# Nanobody edits against a Lactobacillales aspartate racemase

The starting design was a 126-residue nanobody (VHH) that lay against its target, aspartate racemase from Lactobacillales, using both its framework and its CDR loops. Structures and binding changes alike were computed, not measured in the lab. Numbering is sequential along each chain.

Target (possibly one domain of the enzyme): MEHFFSIIGGMGTIATESYVRLINSRVKIKCDQDYLNYILVNDAQIPDRTAYIKDHTQPDFFPALRSDVLSQAQLKPDFFVMPCNTAHYYYNELASLTDVPFLHMMRIAIHNFIDNYPNEKRLD

Starting nanobody: DVQLVESGGGLVQAGGSLRLSCAASGFTFSTIDMYWGRQAPGKGREWVSGIDPDGSDKAYASSVKGRFTISRDNAKNTLYLQMNNLKPEDTALYYCVKLDPGEIERGRGLRADEYWGQGTQVTVSS

Here is the predicted structure of the unmutated complex.
């Protein structure tokens, strides 16, 4: 798989599944090979983000994210996305681990993908 | 053409406040997530804060959480950053940022292009 992106997910698992379903449901395709290539890391063991941000005596969620980003960076994805807005608390720290870019805008990308790749309206 | 014009920067003493504005044009502002970024002299670019299209979902970098507030006025095509309790380490050129989503294509995993304004200087004296 020469071109793919890595999804750093599991924050939470259902939100990650919803994000992946949204991507796949919005891609305009003619055959299975038109779908996007990605690797999904669903790391459900990542500690609660809001709990740590509110109270730094709770388990820090950075070490798990660091480990996931470093392992995926070895595979040389074209970019990373994190389908969790709260996890962007550590965006700059995670982005500094690798030359592989992080996209902040996966929700934006989904919205604008639809706007920039409009489907034929089927009201007839 | 996409245009992002930042304003509201200046010189302020530590502990002070500033409010940055970004006037946006050339795209449908109300449908786009928007970001603030910054770059201190001799440093790499740093993401500061982001906001979704209707303003209901906001995110902040660890370095600014609790001190900065992002907001938007979609009727005025304007993005804002309220900066309170400023510190010397907040000294930077602050940019309004738009991500071009047309870069995600079938099977390619292409990086989206970032559109950055010209920036507005914030200088925090000790």
């Amino acid at each position: 798989m020469e071109h793919f992106f890595s999804i750093i997910g599991g924050m939470g698992t259902i939100a990650t599944e919803s994000y992946v379903r949204l991507i796949n449901s919005r891609v305009k395709i003619k055959c299975d090979q038109d779908y996007l290539n990605y690797i999904l890391v669903n790391d459900a063991q990542i500690p609660d983000r809001t709990a740590y941000i509110k109270d730094h005596t709770q388990p820090d969620f950075f070490p798990a994210l660091r480990s996931d980003v470093l392992s995926q960076a070895q595979l040389k994805p074209d970019f990373f996305v994190m389908p969790c807005n709260t996890a962007h608390y550590y965006y700059n720290e995670l982005a500094s681990l690798t030359d592989v870019p992080f996209l902040h805008m996966m929700r934006i990308a989904i919205h604008n993908f639809i706007d920039n790749y409009p489907n034929e309206k089927r009201l007839d | 053409d996409v245009q992002l014009v930042e304003s509201g920067g200046g010189l302020v003493q530590a502990g002070g406040s500033l409010r940055l504005s970004c006037a946006a044009s050339g795209f449908t502002f109300s449908t786009i997530d928007m970001y603030w970024g910054r770059q201190a002299p001799g440093k790499g670019r740093e993401w500061v804060s982001g906001i979704d299209p209707d303003g209901s979902d906001k995110a902040y970098a660890s370095s600014v959480k609790g001190r900065f507030t992002i907001s938007r006025d979609n009727a005025k095509n304007t993005l804002y950053l309220q900066m309170n309790n400023l510190k010397p380490e907040d000294t930077a050129l602050y940019y309004c940022v738009k991500l071009d989503p047309g870069e995600i294509e079938r099977g390619r995993g292409l990086r989206a292009d970032e559109y950055w304004g010209q920036g507005t200087q914030v200088t925090v004296s000790s």

In the framework, Trp47 packed on target His88, Tyr91 and His104, while Ser62 and Lys65 met target Tyr89. Among the loops, Tyr35 lay on target His104 and Met105, Asp57 engaged target Asn85 and Arg107, and Arg106 formed a salt bridge with target Asp34.

Each mutant was compared with the baseline, the best design up to that point. Residues belong to the nanobody unless marked as the target's.

## The CDR loops across the target surface

Thr31→Ser/Arg106→Lys ranked worse. Thr31, in CDR1, had only grazed the target, whereas Arg106, in CDR3, had paired with target Asp34. Lysine keeps the charge but lacks arginine's broad hydrogen-bonding group, which may have mattered. The mutant could not be placed reliably, however, and the edits were not separated.

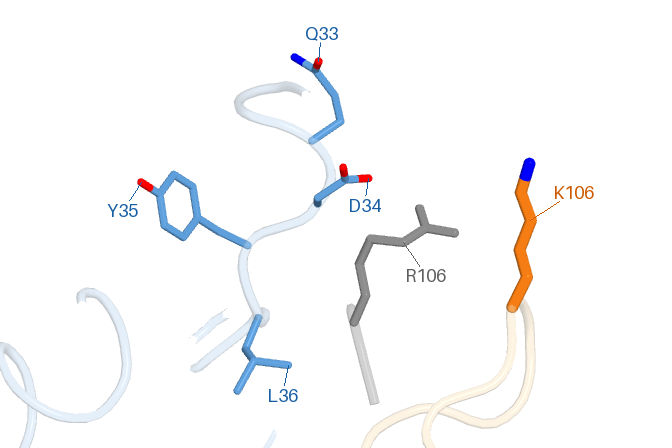
Arg106→Lys overlaid on the earlier pose near target Gln33 to Leu36, with the old side chain gray, the new one orange and target residues blue. In every panel, a dashed line is a polar contact in that particular model; the description keeps to bonds found in a majority of the models.

Pro53→Asp/Glu103→Ile ranked better and became the baseline. Position 53, in CDR2, made no steady contact either way. In CDR3, Glu103 had also been unengaged, but isoleucine packed on target Phe113 and Arg122. This nonpolar contact may have outweighed the loss of Tyr35's hydrogen bond to the target His104 backbone, although neither edit was tested alone.

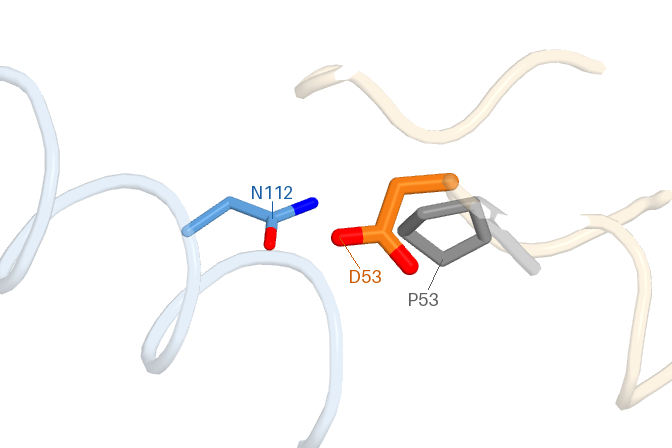
Pro53→Asp near target Asn112.

The CDR3 mutant Gly102→Thr/Gly109→Leu also ranked better, and both edits were kept. The glycines had scarcely reached the target. In a shifted pose, Thr102 packed on target Met105, while Leu109 packed on target Phe79 and hydrogen-bonded through its backbone to target Asp78. Arg108 also came to rest on target His3. Together, the new side chains probably filled nonpolar space and stiffened the loop.

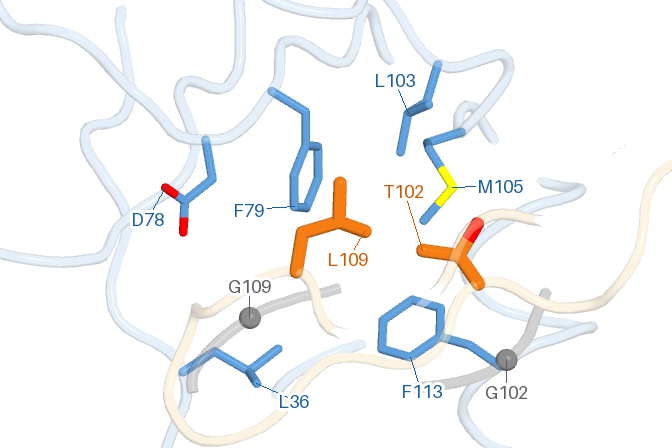
Gly102→Thr/Gly109→Leu among target Asp78, Phe79, Met105 and Phe113.

Asp57→Phe/Arg108→Leu ranked far worse. Asp57, in CDR2, had hydrogen-bonded to target Asn85, which a phenyl ring cannot do, and Arg108 had lain on target His3. Hydrophobic replacements may have suited these polar neighbours poorly, but no dependable pose emerged to show it.

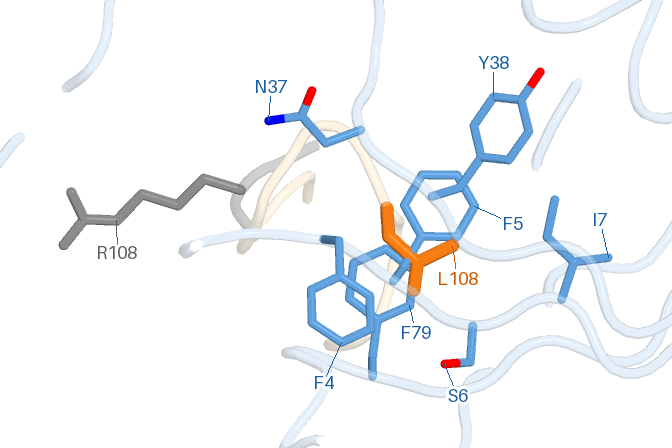
Arg108→Leu overlaid on the earlier pose near target Phe4, Phe5, Asn37 and Phe79.

## CDR3 around target Phe79, and CDR1

With Leu109→Arg, the design ranked worse. Arginine packed on target His3 and Asp78 in a shifted pose, giving up leucine's contact with target Phe79 and its backbone hydrogen bond. Ile104 also left target Phe79, though Leu99 gained target Met105. Nonpolar packing seemed more useful here than a positive charge beside the aspartate.

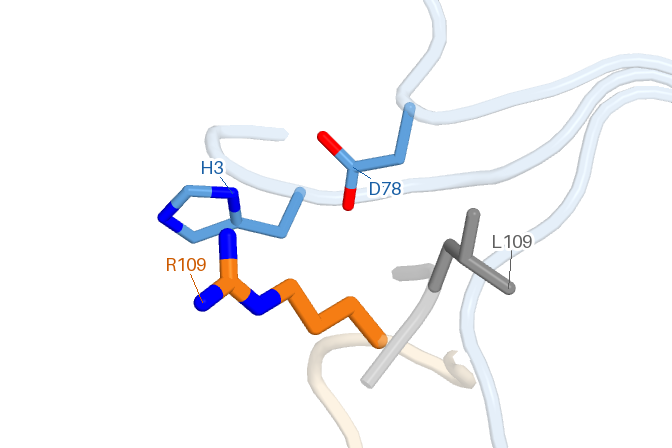
Leu109→Arg near target His3 and Asp78, with the old binder overlaid on the new pose.

Pro101→Leu/Ile103→Gly ranked far worse. Neither CDR3 residue had a steady contact in this baseline. Leu101 reached target Met105 and Ala109, and Gly103 brushed target Phe113, but the pose moved and Ile104 lost target Leu36 and Phe79. Removing a proline while adding a glycine may have loosened the loop that positioned Ile104.

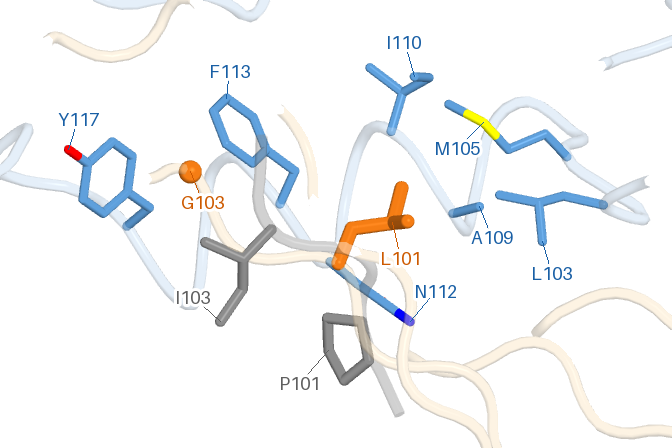
Pro101→Leu/Ile103→Gly near target Met105, Ala109 and Phe113.

Asp33→Arg/Leu110→Glu likewise ranked far worse and yielded no trustworthy pose. Neither Asp33 in CDR1 nor Leu110 in CDR3 had held the target steadily, so lost contacts did not explain the result. Repulsion between Arg33 and nearby target Arg107 was one possibility.

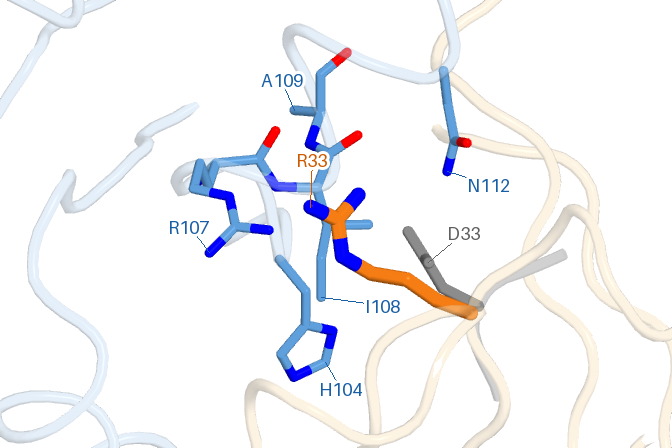
Asp33→Arg overlaid on the earlier pose near target His104, Arg107 and Ile108.

Tyr35→Ala probably ranked worse, though the result was uncertain. The CDR1 tyrosine had packed on target His104, whereas alanine made no lasting contact, suggesting that the ring contributed useful packing.

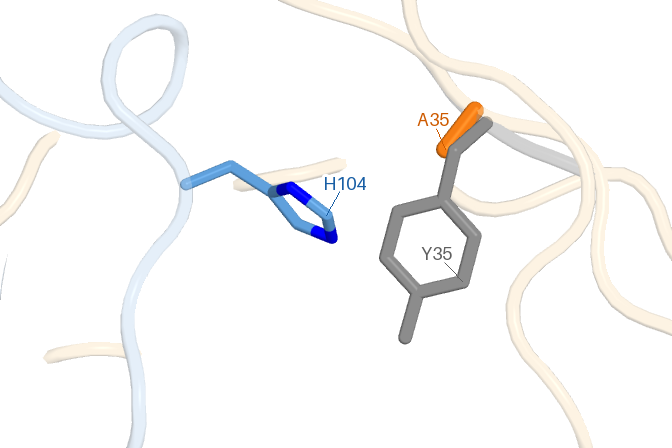
Tyr35→Ala beside target His104.

The mutant Arg106→Lys/Leu109→Tyr ranked worse. Arg106 had only skimmed the target around Asp34 in this baseline, and lysine found no steady partner. Tyr109 packed on target Asp78 and Phe79, but the pose shifted, the backbone hydrogen bond disappeared and Ile104 lost target Phe79. Like arginine, tyrosine may have been too large at position 109, though the lysine could also have contributed.

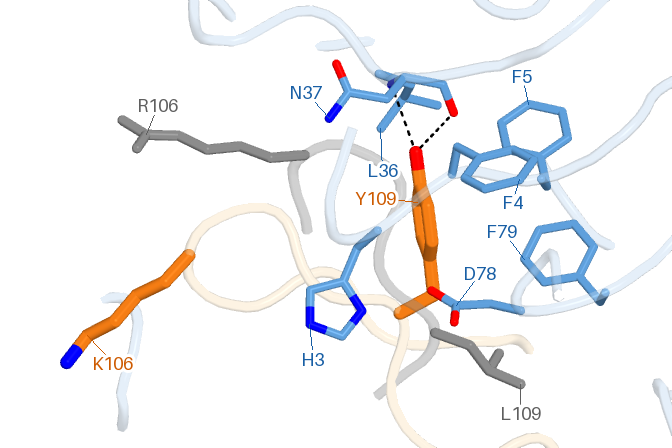
Arg106→Lys/Leu109→Tyr near target Leu36, Asn37, Asp78 and Phe79.

Gly107→Asp/Arg108→Lys, in CDR3, ranked far worse. Gly107 had lightly touched a patch including target Phe5, Leu36, Asp78 and Phe79, and Arg108 had packed on target His3. Both replacements merely grazed that histidine, suggesting that the loop no longer settled into the patch.

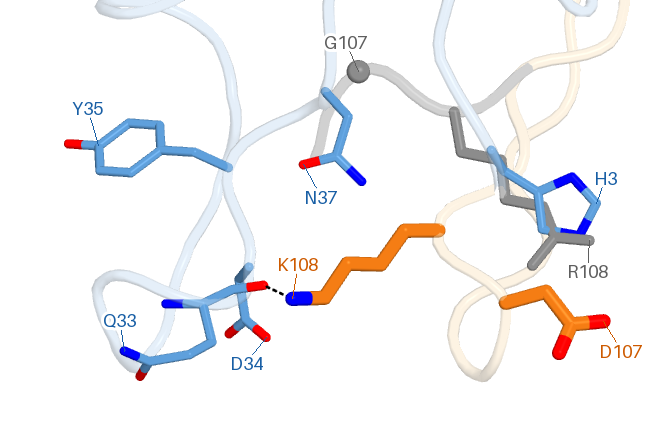
Gly107→Asp/Arg108→Lys near target His3, Asp34 and Asn37, with the old binder overlaid on the new pose.

Gly107→Asp alone also ranked far worse, so this edit was sufficient for a large decline. Aspartate made no steady contact, and Arg108 lost target His3, although Pro101 gained target Ala109. Glycine probably allowed a close approach or backbone turn that a charged side chain disrupted.

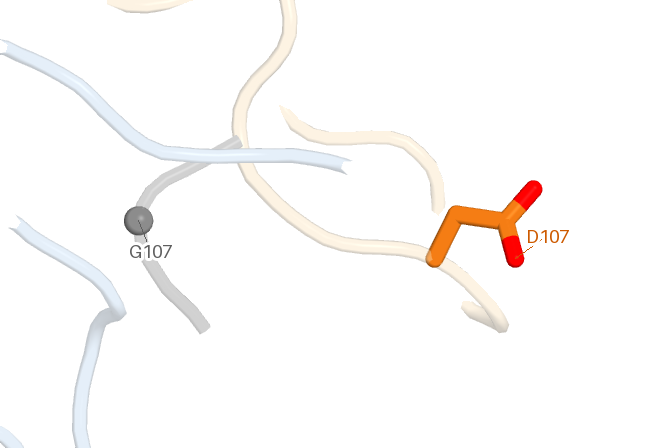
Gly107→Asp, with the old binder overlaid on the new pose and no target residue close enough to draw.

## CDR3 around target Phe113, and CDR2

Glu105→Phe ranked better and was carried forward. The CDR3 glutamate had lacked a steady partner, whereas phenylalanine packed on target Phe113. Glu114 also gained a hydrogen bond to target His104. Pairing two aromatic rings likely buried surface that the charged side chain had left unused.

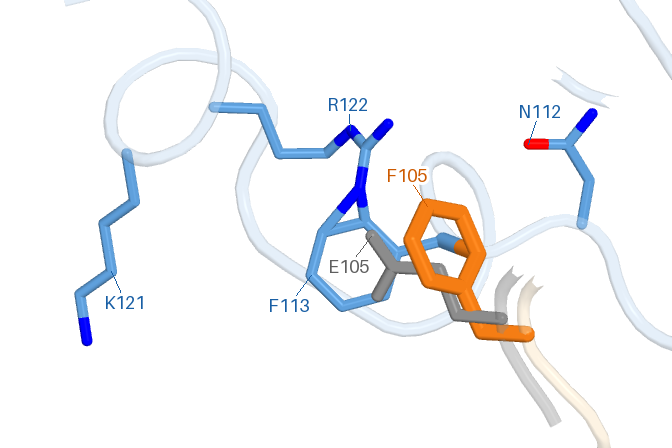
Glu105→Phe near target Asn112, Phe113, Lys121 and Arg122.

Against this new baseline, Phe105→Val/Arg106→Ser ranked worse. The smaller valine only brushed target Phe113. Arg106 had by now formed a salt bridge with target Asp34, a hydrogen bond to the target Gln33 backbone, and hydrogen bonds from its own backbone to target Asn37. Serine kept none of these, and Leu109 lost its bond to target Asp78. Either shortened side chain could have been responsible.

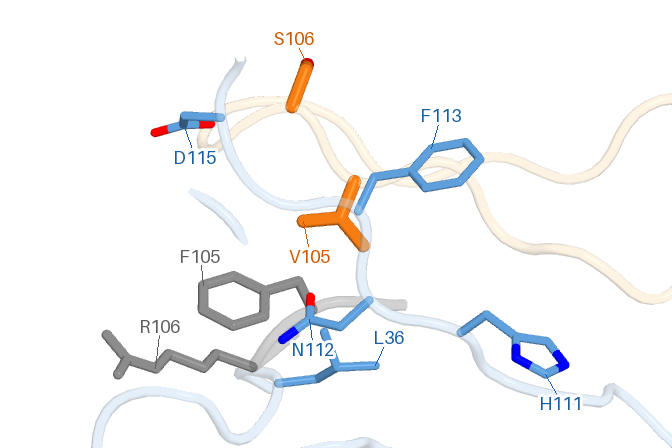
Phe105→Val/Arg106→Ser near target Leu36, His111 and Phe113, with the old binder overlaid on the new pose.

Leu110→Tyr ranked worse too. Neither side chain held the target, but Leu109's backbone bond to target Asp78 was lost, pointing to an indirect effect on the shape of CDR3.

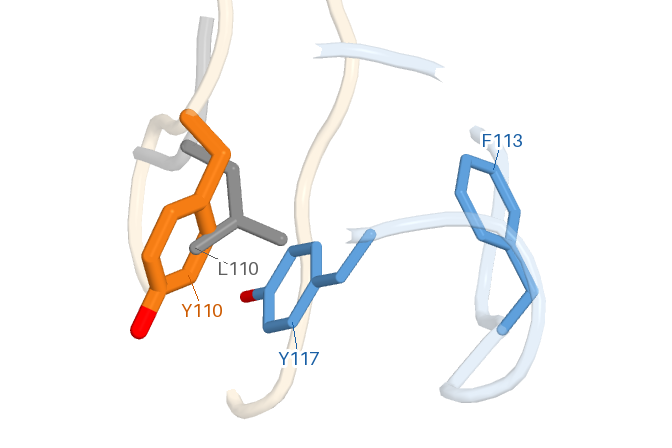
Leu110→Tyr near target Phe113 and Tyr117.

For Gly50→Phe in CDR2, the ranking was worse. The ring packed on target Met105, which glycine had hardly touched, yet the bond between Leu109 and target Asp78 again disappeared. The added bulk may have disturbed how CDR3 sat.

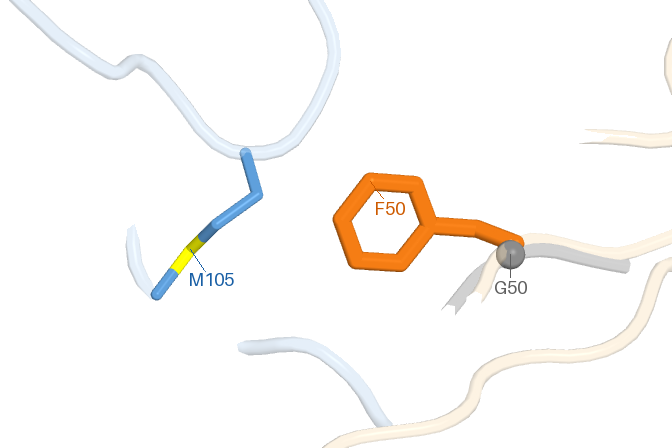
Gly50→Phe beside target Met105.

Phe105→Pro/Glu114→Thr ranked far worse, and the model could not settle on a pose. The edits removed the ring that lay on target Phe113 and the carboxylate that bonded to target His104. Proline may also have distorted CDR3, but these effects could not be separated.

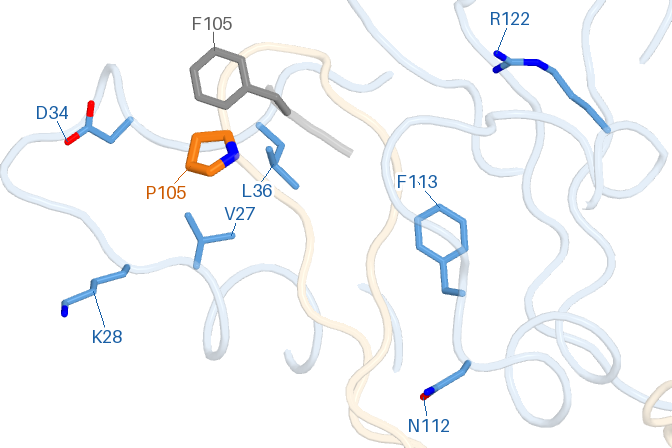
Phe105→Pro near target Leu36, Asn112 and Phe113.

## The assembled interface

The best design carried Pro53→Asp/Gly102→Thr/Glu103→Ile/Glu105→Phe/Gly109→Leu. It ranked far better than the start, and its interface was predicted with confidence.

Final nanobody: DVQLVESGGGLVQAGGSLRLSCAASGFTFSTIDMYWGRQAPGKGREWVSGIDDDGSDKAYASSVKGRFTISRDNAKNTLYLQMNNLKPEDTALYYCVKLDPTIIFRGRLLRADEYWGQGTQVTVSS

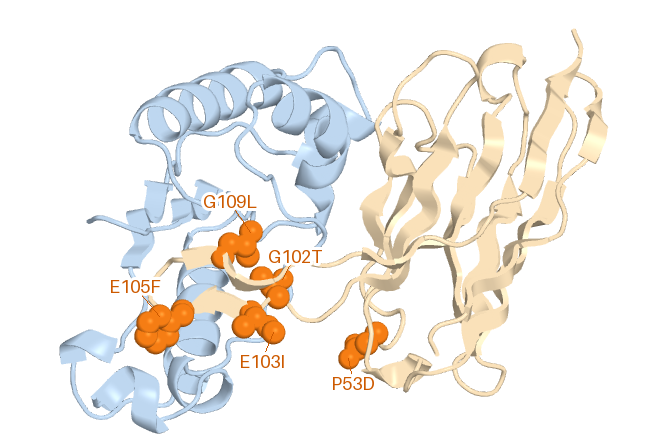
The final complex, with the target pale blue, the nanobody pale orange and side chains that differ from the start as orange spheres.

Some contacts had moved along the way. Thr102 now packed on target Ile108 and Ile103 on target His111, while Asp33 and Asp53 both formed salt bridges with target Arg107. The framework contacts of Trp47, Ser62 and Lys65 persisted but were never tested by an edit.

Against this target, the predictions favored a CDR3 with well-fitted nonpolar side chains: an aromatic ring at 105 for target Phe113, leucine at 109 for target Phe79, and Ile104 among target Phe5, Leu36, Phe79 and Ile108. They also favored glycine at 107 and a loop shape that let the Leu109 backbone reach target Asp78. With less direct support, they favored arginine at 106 for target Asp34, acidic residues facing target Arg107, and Tyr35 and Glu114 at target His104. They argued against aspartate at 107, arginine at 109, aromatic bulk at 50 or 110, and new contacts gained at the cost of CDR3's hold on target Asp78 and Phe79.